User: The target is serine peptidase inhibitor Kazal type 1.

Target sequence: MKITSIFLLTILALMSYSGDCRINKQGRQPVCEDIGGCIKIYDPVCGTDGRTYPNECTLCQENKNRQFPVLIRKKGTC

Starting nanobody, numbered sequentially along the chain: QVQLVESGGGLVQAGGSLRLSCAASGFTYPILSNHWYRQAPGKEREWVAAIEVSDGSTHYADSVKGRFTISRDNAKNTVYLQMNSLKPEDTAVYYCNVIVLPSKRLIEDYWGQGTQVTVSS

Co-folded model of the target and the binder:
């Protein structure tokens, strides 16, 4: 019983560690609204794909056709 | 007046190649980036490739990496998409897109008329 609990805790810690590393390297989730189109504002974001998007909304629109969404690595150009 | 004219589309057998061109004229603002999009019948428009004018860096959708190459001839103000190892699922109307920066806070985008690419099996 105690051995089983310790094993479960170590598995959870390993999963958390792996998830944290991946999440930190992948960046933040973009905030996407279903507004039909993007306002023509230049407010660039750098995607985890290494591409500069002219604004966060443009990244959101492009993610609609992706199996795995691109996240925001940082504000501004890459 | 701004014009974007795509050319180079057509019918090609699977495994073949095509090179698309997008000639740009009439732009008075700096071009930030050039893009190719495609739209198959009954589907939403899909981004394919981008080239950044400032440093020449290129980016591709996963579905075309290793097969397609975007390039730009700055002297001719023309963007190309070299499409190799074509598959039937590449069949679509391909659109040229240009993003310009008329001010530090605004963008404008322009679209060509599209060129049909049909890949037969």
């Amino acid at each position: 019983m105690k051995i089983t609990s310790i094993f479960l805790l170590t598995i959870l810690a390993l999963m958390s560690y792996s998830g944290d590393c991946r999440i930190n390297k992948q960046g933040r989730q973009p905030v996407c609204e279903d507004i039909g189109g993007c306002i023509k504002i230049y407010d660039p974001v750098c995607g985890t794909d290494g591409r500069t998007y002219p604004n966060e909304c443009t990244l959101c629109q492009e993610n609609k056709n992706r199996q795995f969404p691109v996240l925001i690595r940082k504000k501004g150009t890459c | 007046q701004v014009q974007l004219v795509e050319s180079g589309g057509g019918l090609v057998q699977a495994g073949g190649s095509l090179r698309l061109s997008c000639a740009a004229s009439g732009f008075t603002y700096p071009i930030l980036s050039n893009h190719w999009y495609r739209q198959a019948p009954g589907k939403e428009r899909e981004w394919v490739a981008a080239i950044e004018v400032s440093d020449g860096s290129t980016h591709y959708a996963d579905s075309v990496k290793g097969r397609f190459t975007i390039s730009r001839d700055n002297a001719k103000n023309t963007v190309y998409l070299q499409m190799n190892s074509l598959k039937p699922e590449d069949t679509a109307v391909y659109y040229c897109n240009v993003i310009v920066l008329p001010s530090k806070r605004l963008i404008e985008d322009y679209w060509g008329q599209g060129t049909q690419v049909t890949v037969s099996s």

Model: All structures and binding effects here are predicted by a model, and none is an experimental finding.

User: What does H59P do in the first trial?

Model: The modelled interface improves, and this becomes the working design. In CDR2, Pro59 rests against the target's Arg51, as histidine did. Elsewhere, the binder's Tyr37 gains a hydrogen bond to Arg51 and its Glu44 meets the target's Asn65, while its Trp47 leaves the target's Glu62. The benefit may come from this resettling.

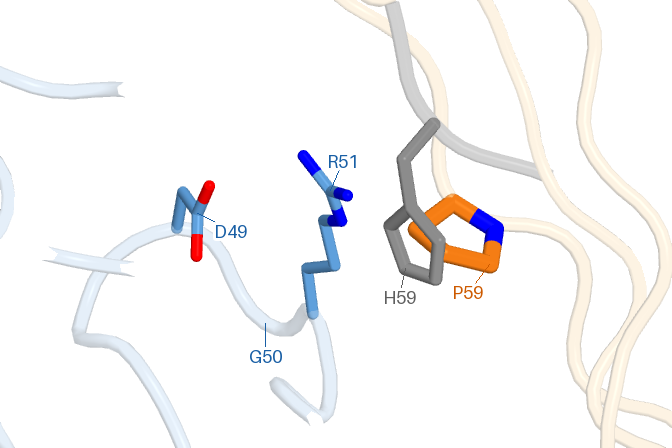
H59P near the target's Asp49, Gly50 and Arg51, with the old side chain gray, the new one orange and target residues blue. In every panel, a dashed line is a polar contact in that particular model; the description keeps to bonds found in a majority of the models.

User: With Pro59 in place, what about I107N?

Model: It is a large predicted loss. Ile107, in CDR3, lies against the target's Lys40, Tyr42 and Pro54, and forms a backbone hydrogen bond with Lys40. With asparagine, the model finds no reliable binding arrangement. A small polar side chain probably covers this largely nonpolar patch poorly.

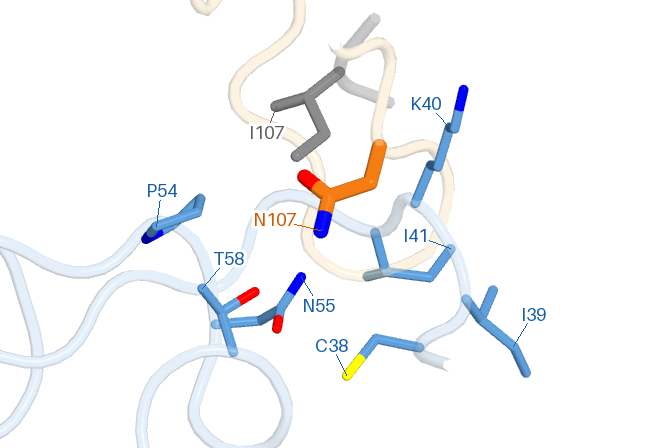
I107N overlaid on the earlier pose, near the target's Lys40, Ile41 and Pro54.

User: And P102V, in the same loop?

Model: It is predicted to be harmless but brings no gain, so Pro102 stays. Neither residue keeps a consistent contact with the target.

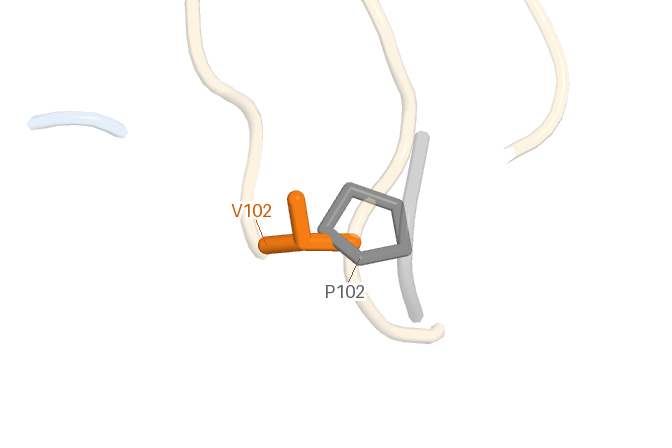
P102V, with no target residue close enough to show.

User: How does E108D fare?

Model: It comes out far behind in the prediction, with no dependable pose. Glu108, in CDR3, has no lasting target contact in this design, so the contacts do not explain why a shorter acid costs so much.

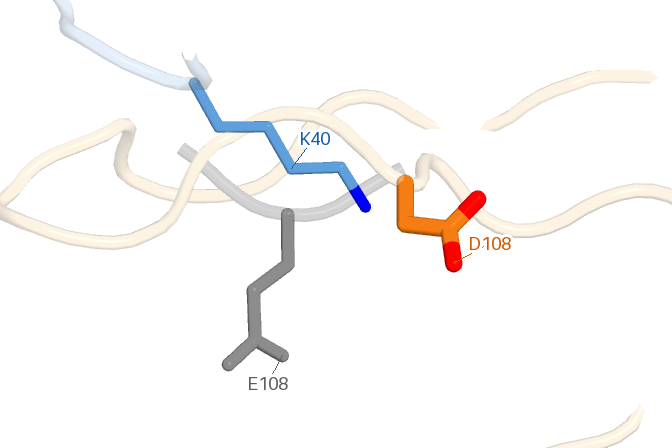
E108D overlaid on the earlier pose, beside the target's Lys40.

User: What happens with Y29D in CDR1?

Model: The binder is much less likely to bind, by the model, and its placement becomes uncertain. Tyr29 makes no regular contact with the target. Its ring might support the loop's shape, but that is conjecture.

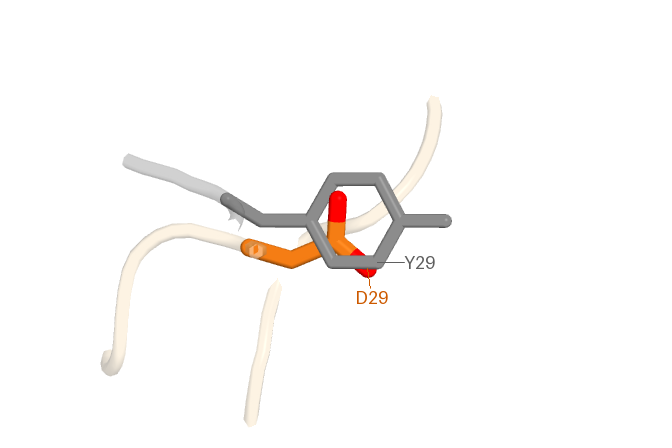
Y29D, with no target residue within drawing distance.

User: The next trial pairs E52F with D109E. What follows?

Model: The modelled interface deteriorates sharply. The binder's Glu52, in CDR2, only grazes the target's Thr52, while Asp109, in CDR3, forms a salt bridge with the target's Lys40. The variant has no convincing pose. Either the bulky ring or the longer acid could be responsible.

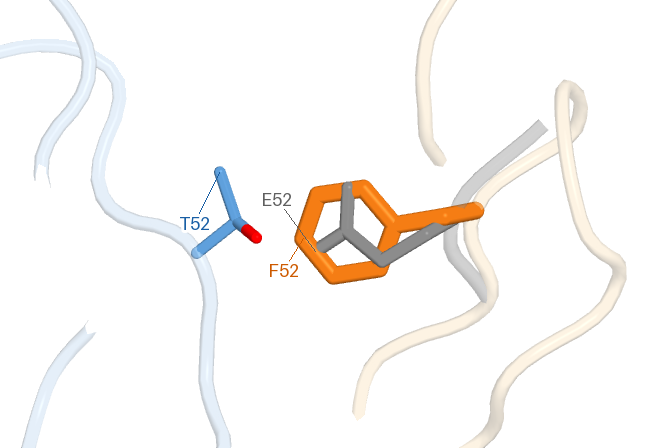
E52F overlaid on the earlier pose, beside the target's Thr52.

User: What does L101Y do?

Model: It is predicted to be very harmful. Leu101, in CDR3, sits against the target's Tyr42, and with tyrosine there the model cannot place the binder reliably. The larger, more polar side chain may fit this spot less well.

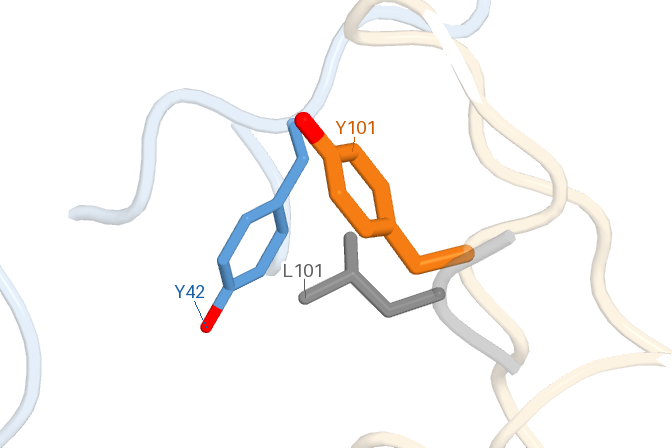
L101Y beside the target's Tyr42.

User: And I107W?

Model: This is a predicted gain, and it joins the working design. Trp107 keeps the backbone bond to the target's Lys40 and the contacts with Lys40, Tyr42 and Pro54, while also reaching Ile41 and Thr58. The broad indole ring plausibly covers more of the patch. The binder's Pro59 also now meets the target's Gly50, and its Ile99 meets Pro54.

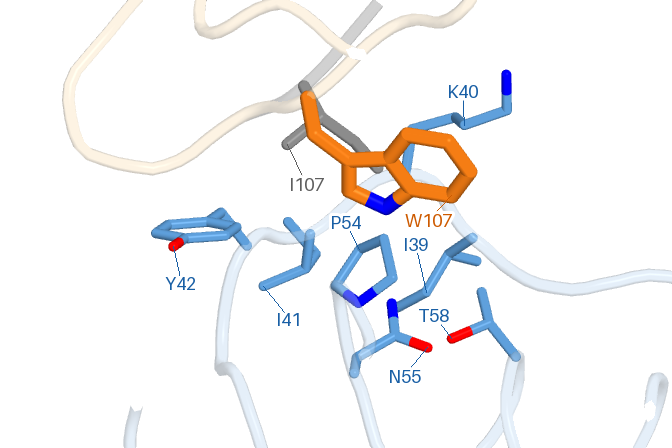
I107W among the target's Lys40, Ile41, Tyr42, Pro54 and Thr58.

User: How does L101Y fare now that Trp107 is present?

Model: It again comes out far behind in the prediction. This time Tyr101 touches the target's Tyr42, as leucine does, but the binder's Trp107 loses contact with the target's Ile41. Leucine's compact shape seems to suit both backgrounds better.

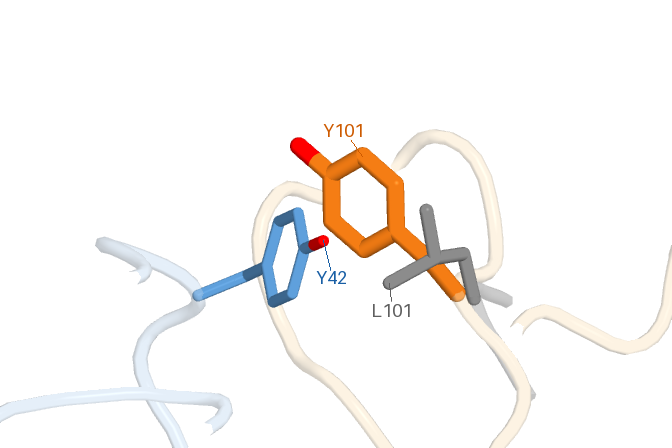
L101Y in the Trp107 design, beside the target's Tyr42.

User: What about L101Q together with W107P?

Model: The pair brings a large predicted loss and leaves no trustworthy pose. Glutamine puts a polar group where leucine met the target's Tyr42. Proline removes the indole and has no backbone NH to donate, which could disrupt the pairing with the target's Lys40. Their effects cannot be separated here.

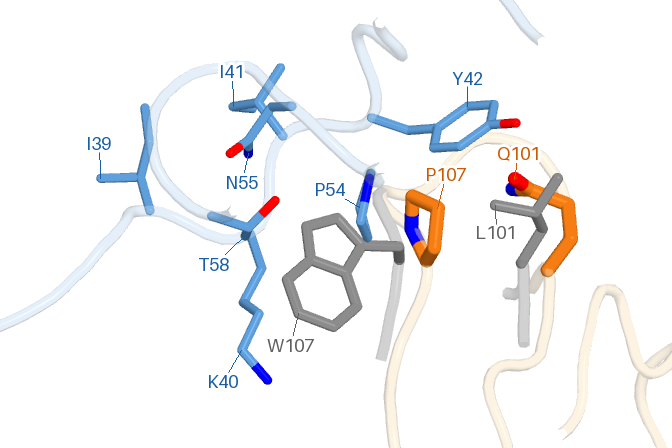
W107P and L101Q overlaid on the earlier pose, near the target's Lys40, Tyr42 and Pro54.

User: And W107E alone?

Model: By the model, binding becomes far less likely, and no clear pose emerges. Although the target's Lys40 is close, glutamate probably cannot replace the ring's packing against Ile41, Tyr42 and Pro54. Together with the asparagine result, this suggests that the position needs nonpolar bulk.

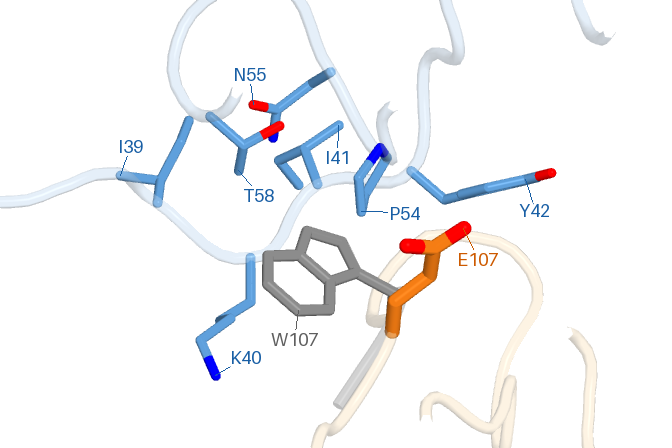
W107E overlaid on the earlier pose, near the target's Lys40, Ile41, Tyr42 and Pro54.

User: What does R105L change?

Model: The prediction is essentially unchanged, and Arg105 stays. Both residues hydrogen bond to the target's Tyr42 from backbone to backbone, which likely explains why this CDR3 position tolerates the swap.

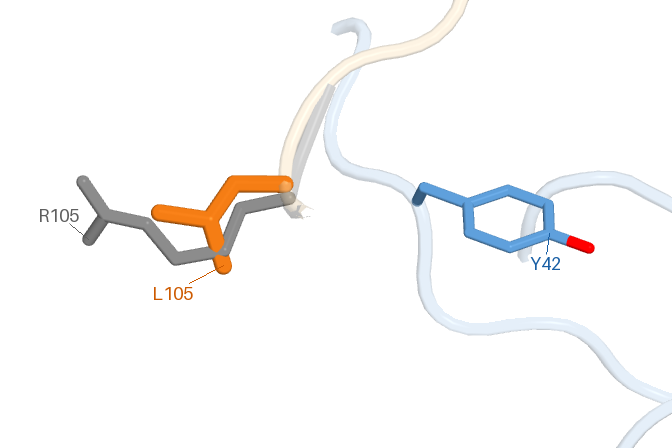
R105L beside the target's Tyr42.

User: How does the combination of E52Y and I99V do?

Model: The modelled interface deteriorates badly, with no settled arrangement. In the working design, the binder's Glu52 now hydrogen bonds to the backbone of the target's Thr52, and Ile99, in CDR3, leans on the target's Pro54. Tyrosine may disrupt the bond and valine may reduce the packing, but this trial isolates neither.

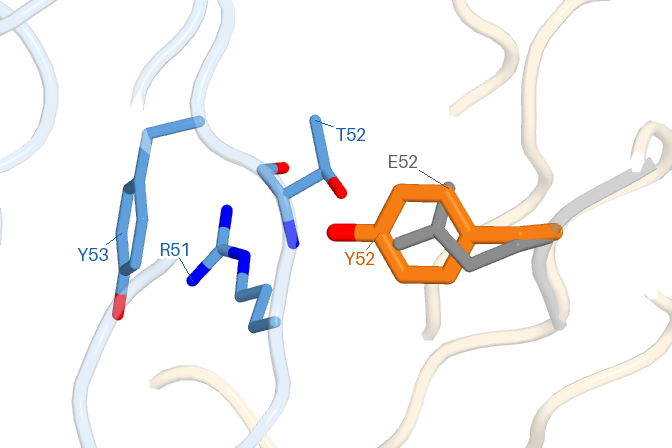
E52Y overlaid on the earlier pose, near the target's Arg51, Thr52 and Tyr53.

User: And the single mutation E52L?

Model: It is predicted to be strongly harmful, and the pose becomes unreliable. Leucine's side chain cannot hydrogen bond to the backbone of the target's Thr52, so the glutamate's polar tip appears to matter.

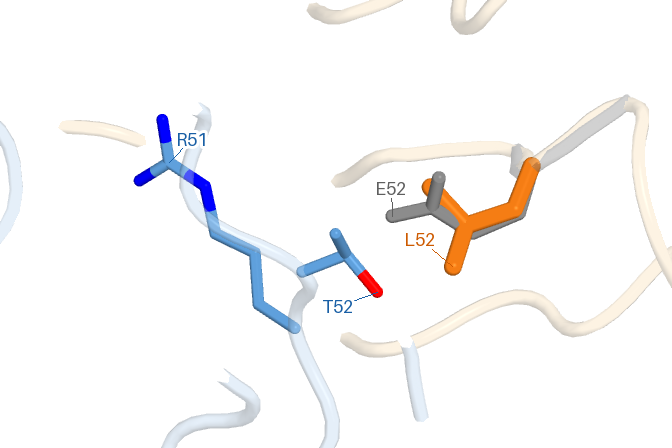
E52L overlaid on the earlier pose, near the target's Arg51 and Thr52.

User: What comes of D55E with E108P?

Model: They finish far behind in the prediction, without a credible pose. Asp55, in CDR2, only brushes the target's Cys78, whereas the binder's Glu108 forms a salt bridge with the target's Lys40 in the current design. Proline removes that charge and constrains the loop, a plausible cause, though D55E may contribute.

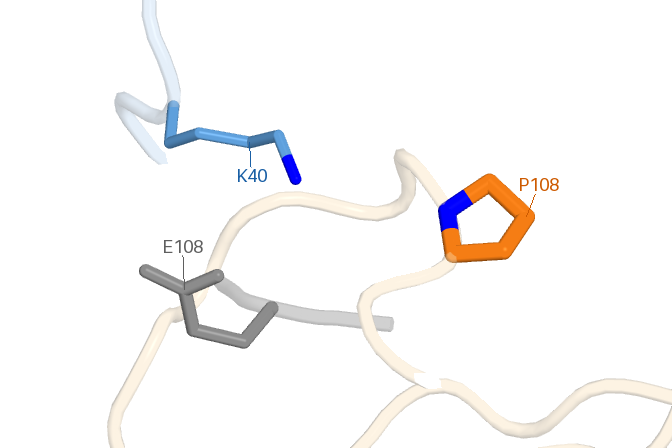
E108P overlaid on the earlier pose, beside the target's Lys40.

User: What about E52M?

Model: It is a predicted loss. Methionine lies along the target's Arg51 and Thr52 but gives up the hydrogen bond to the Thr52 backbone. Its flexibility may be why it fits more easily than leucine, yet its packing apparently does not make up for the missing polar contact.

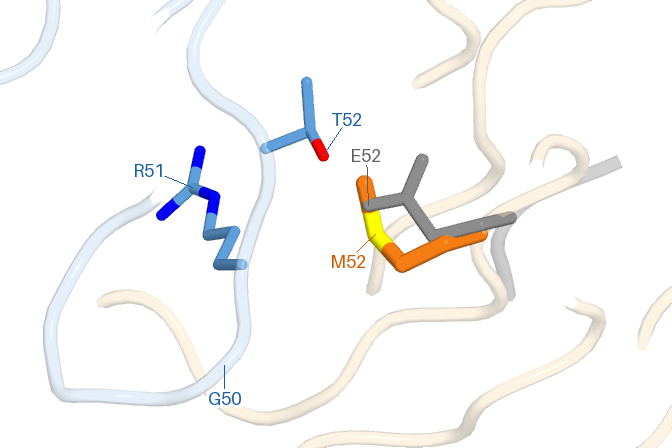
E52M near the target's Gly50, Arg51 and Thr52.

User: How do H35E and W107G fare together?

Model: This variant is much less likely to bind, by the model, which cannot position it with confidence. His35, in CDR1, only skims the target's Arg51, while glycine removes all of Trp107's side-chain packing. Losing the ring is the likelier cause, though H35E is not tested alone.

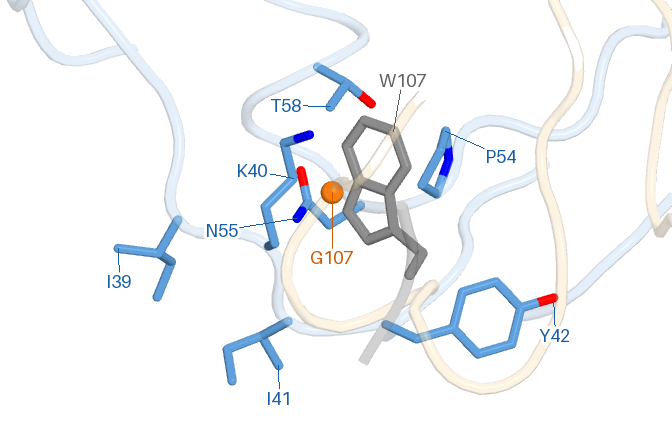
W107G overlaid on the earlier pose, near the target's Lys40, Ile41, Tyr42, Pro54 and Thr58.

User: And L32S with I99E?

Model: The pair is predicted to be helpful and is carried into the working design. The binder's Glu99 keeps isoleucine's contact with the target's Pro54 and adds a salt bridge to Arg51. In CDR1, Ser32 gives up leucine's contact with the target's Tyr42, and the binder's Leu106 loses touch with the target's Ile41. The new charge pair may outweigh those losses, but neither mutation can be credited alone.

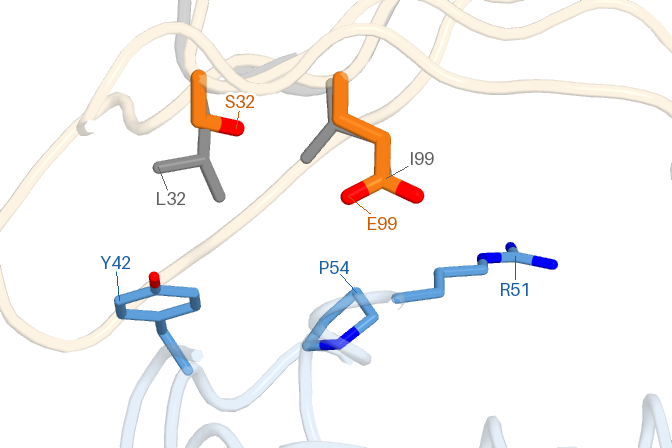
I99E and L32S near the target's Tyr42, Arg51 and Pro54.

User: Which design is best overall, and what does this target want from a binder?

Model: The best design carries L32S, H59P, I99E and I107W. It comes out far ahead of the start in the prediction, with moderate confidence in its interface.

Final sequence: QVQLVESGGGLVQAGGSLRLSCAASGFTYPISSNHWYRQAPGKEREWVAAIEVSDGSTPYADSVKGRFTISRDNAKNTVYLQMNSLKPEDTAVYYCNVEVLPSKRLWEDYWGQGTQVTVSS

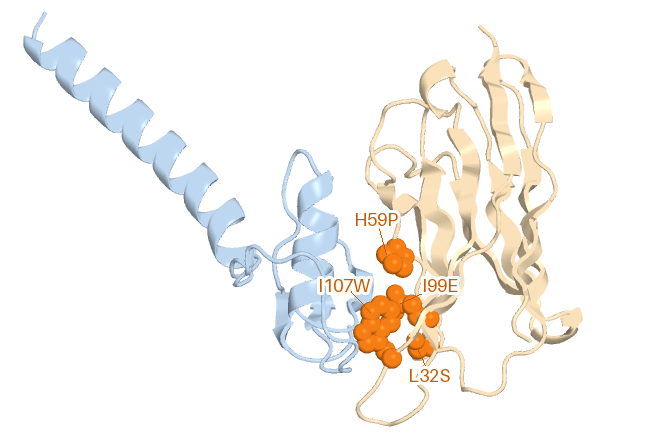
The final complex, with the target pale blue, the binder pale orange and the side chains that differ from the start as orange spheres.

The predictions favor a large nonpolar side chain at binder position 107, with tryptophan the best tried, covering the target's Lys40, Ile41, Tyr42, Pro54 and Thr58. They also favor leucine at 101 against Tyr42. Binder positions 105 and 107 pair with the target's backbone, and 105 accepts either arginine or leucine.

Around that patch, the favored binder offers acids: Asp109 for the target's Lys40, Glu99 for its Arg51 and Glu52 for its Thr52 backbone. The binder's His35, Trp47 and Pro59 also flank Arg51, while framework Tyr37 hydrogen bonds to the target's Arg51 and Glu62.

The predictions argue against small or polar residues at binder position 107, tyrosine at 101 and nonpolar replacements for Glu52. They also favor keeping the binder's Tyr29 and Glu108, where aspartate brings large predicted losses that direct contacts do not explain.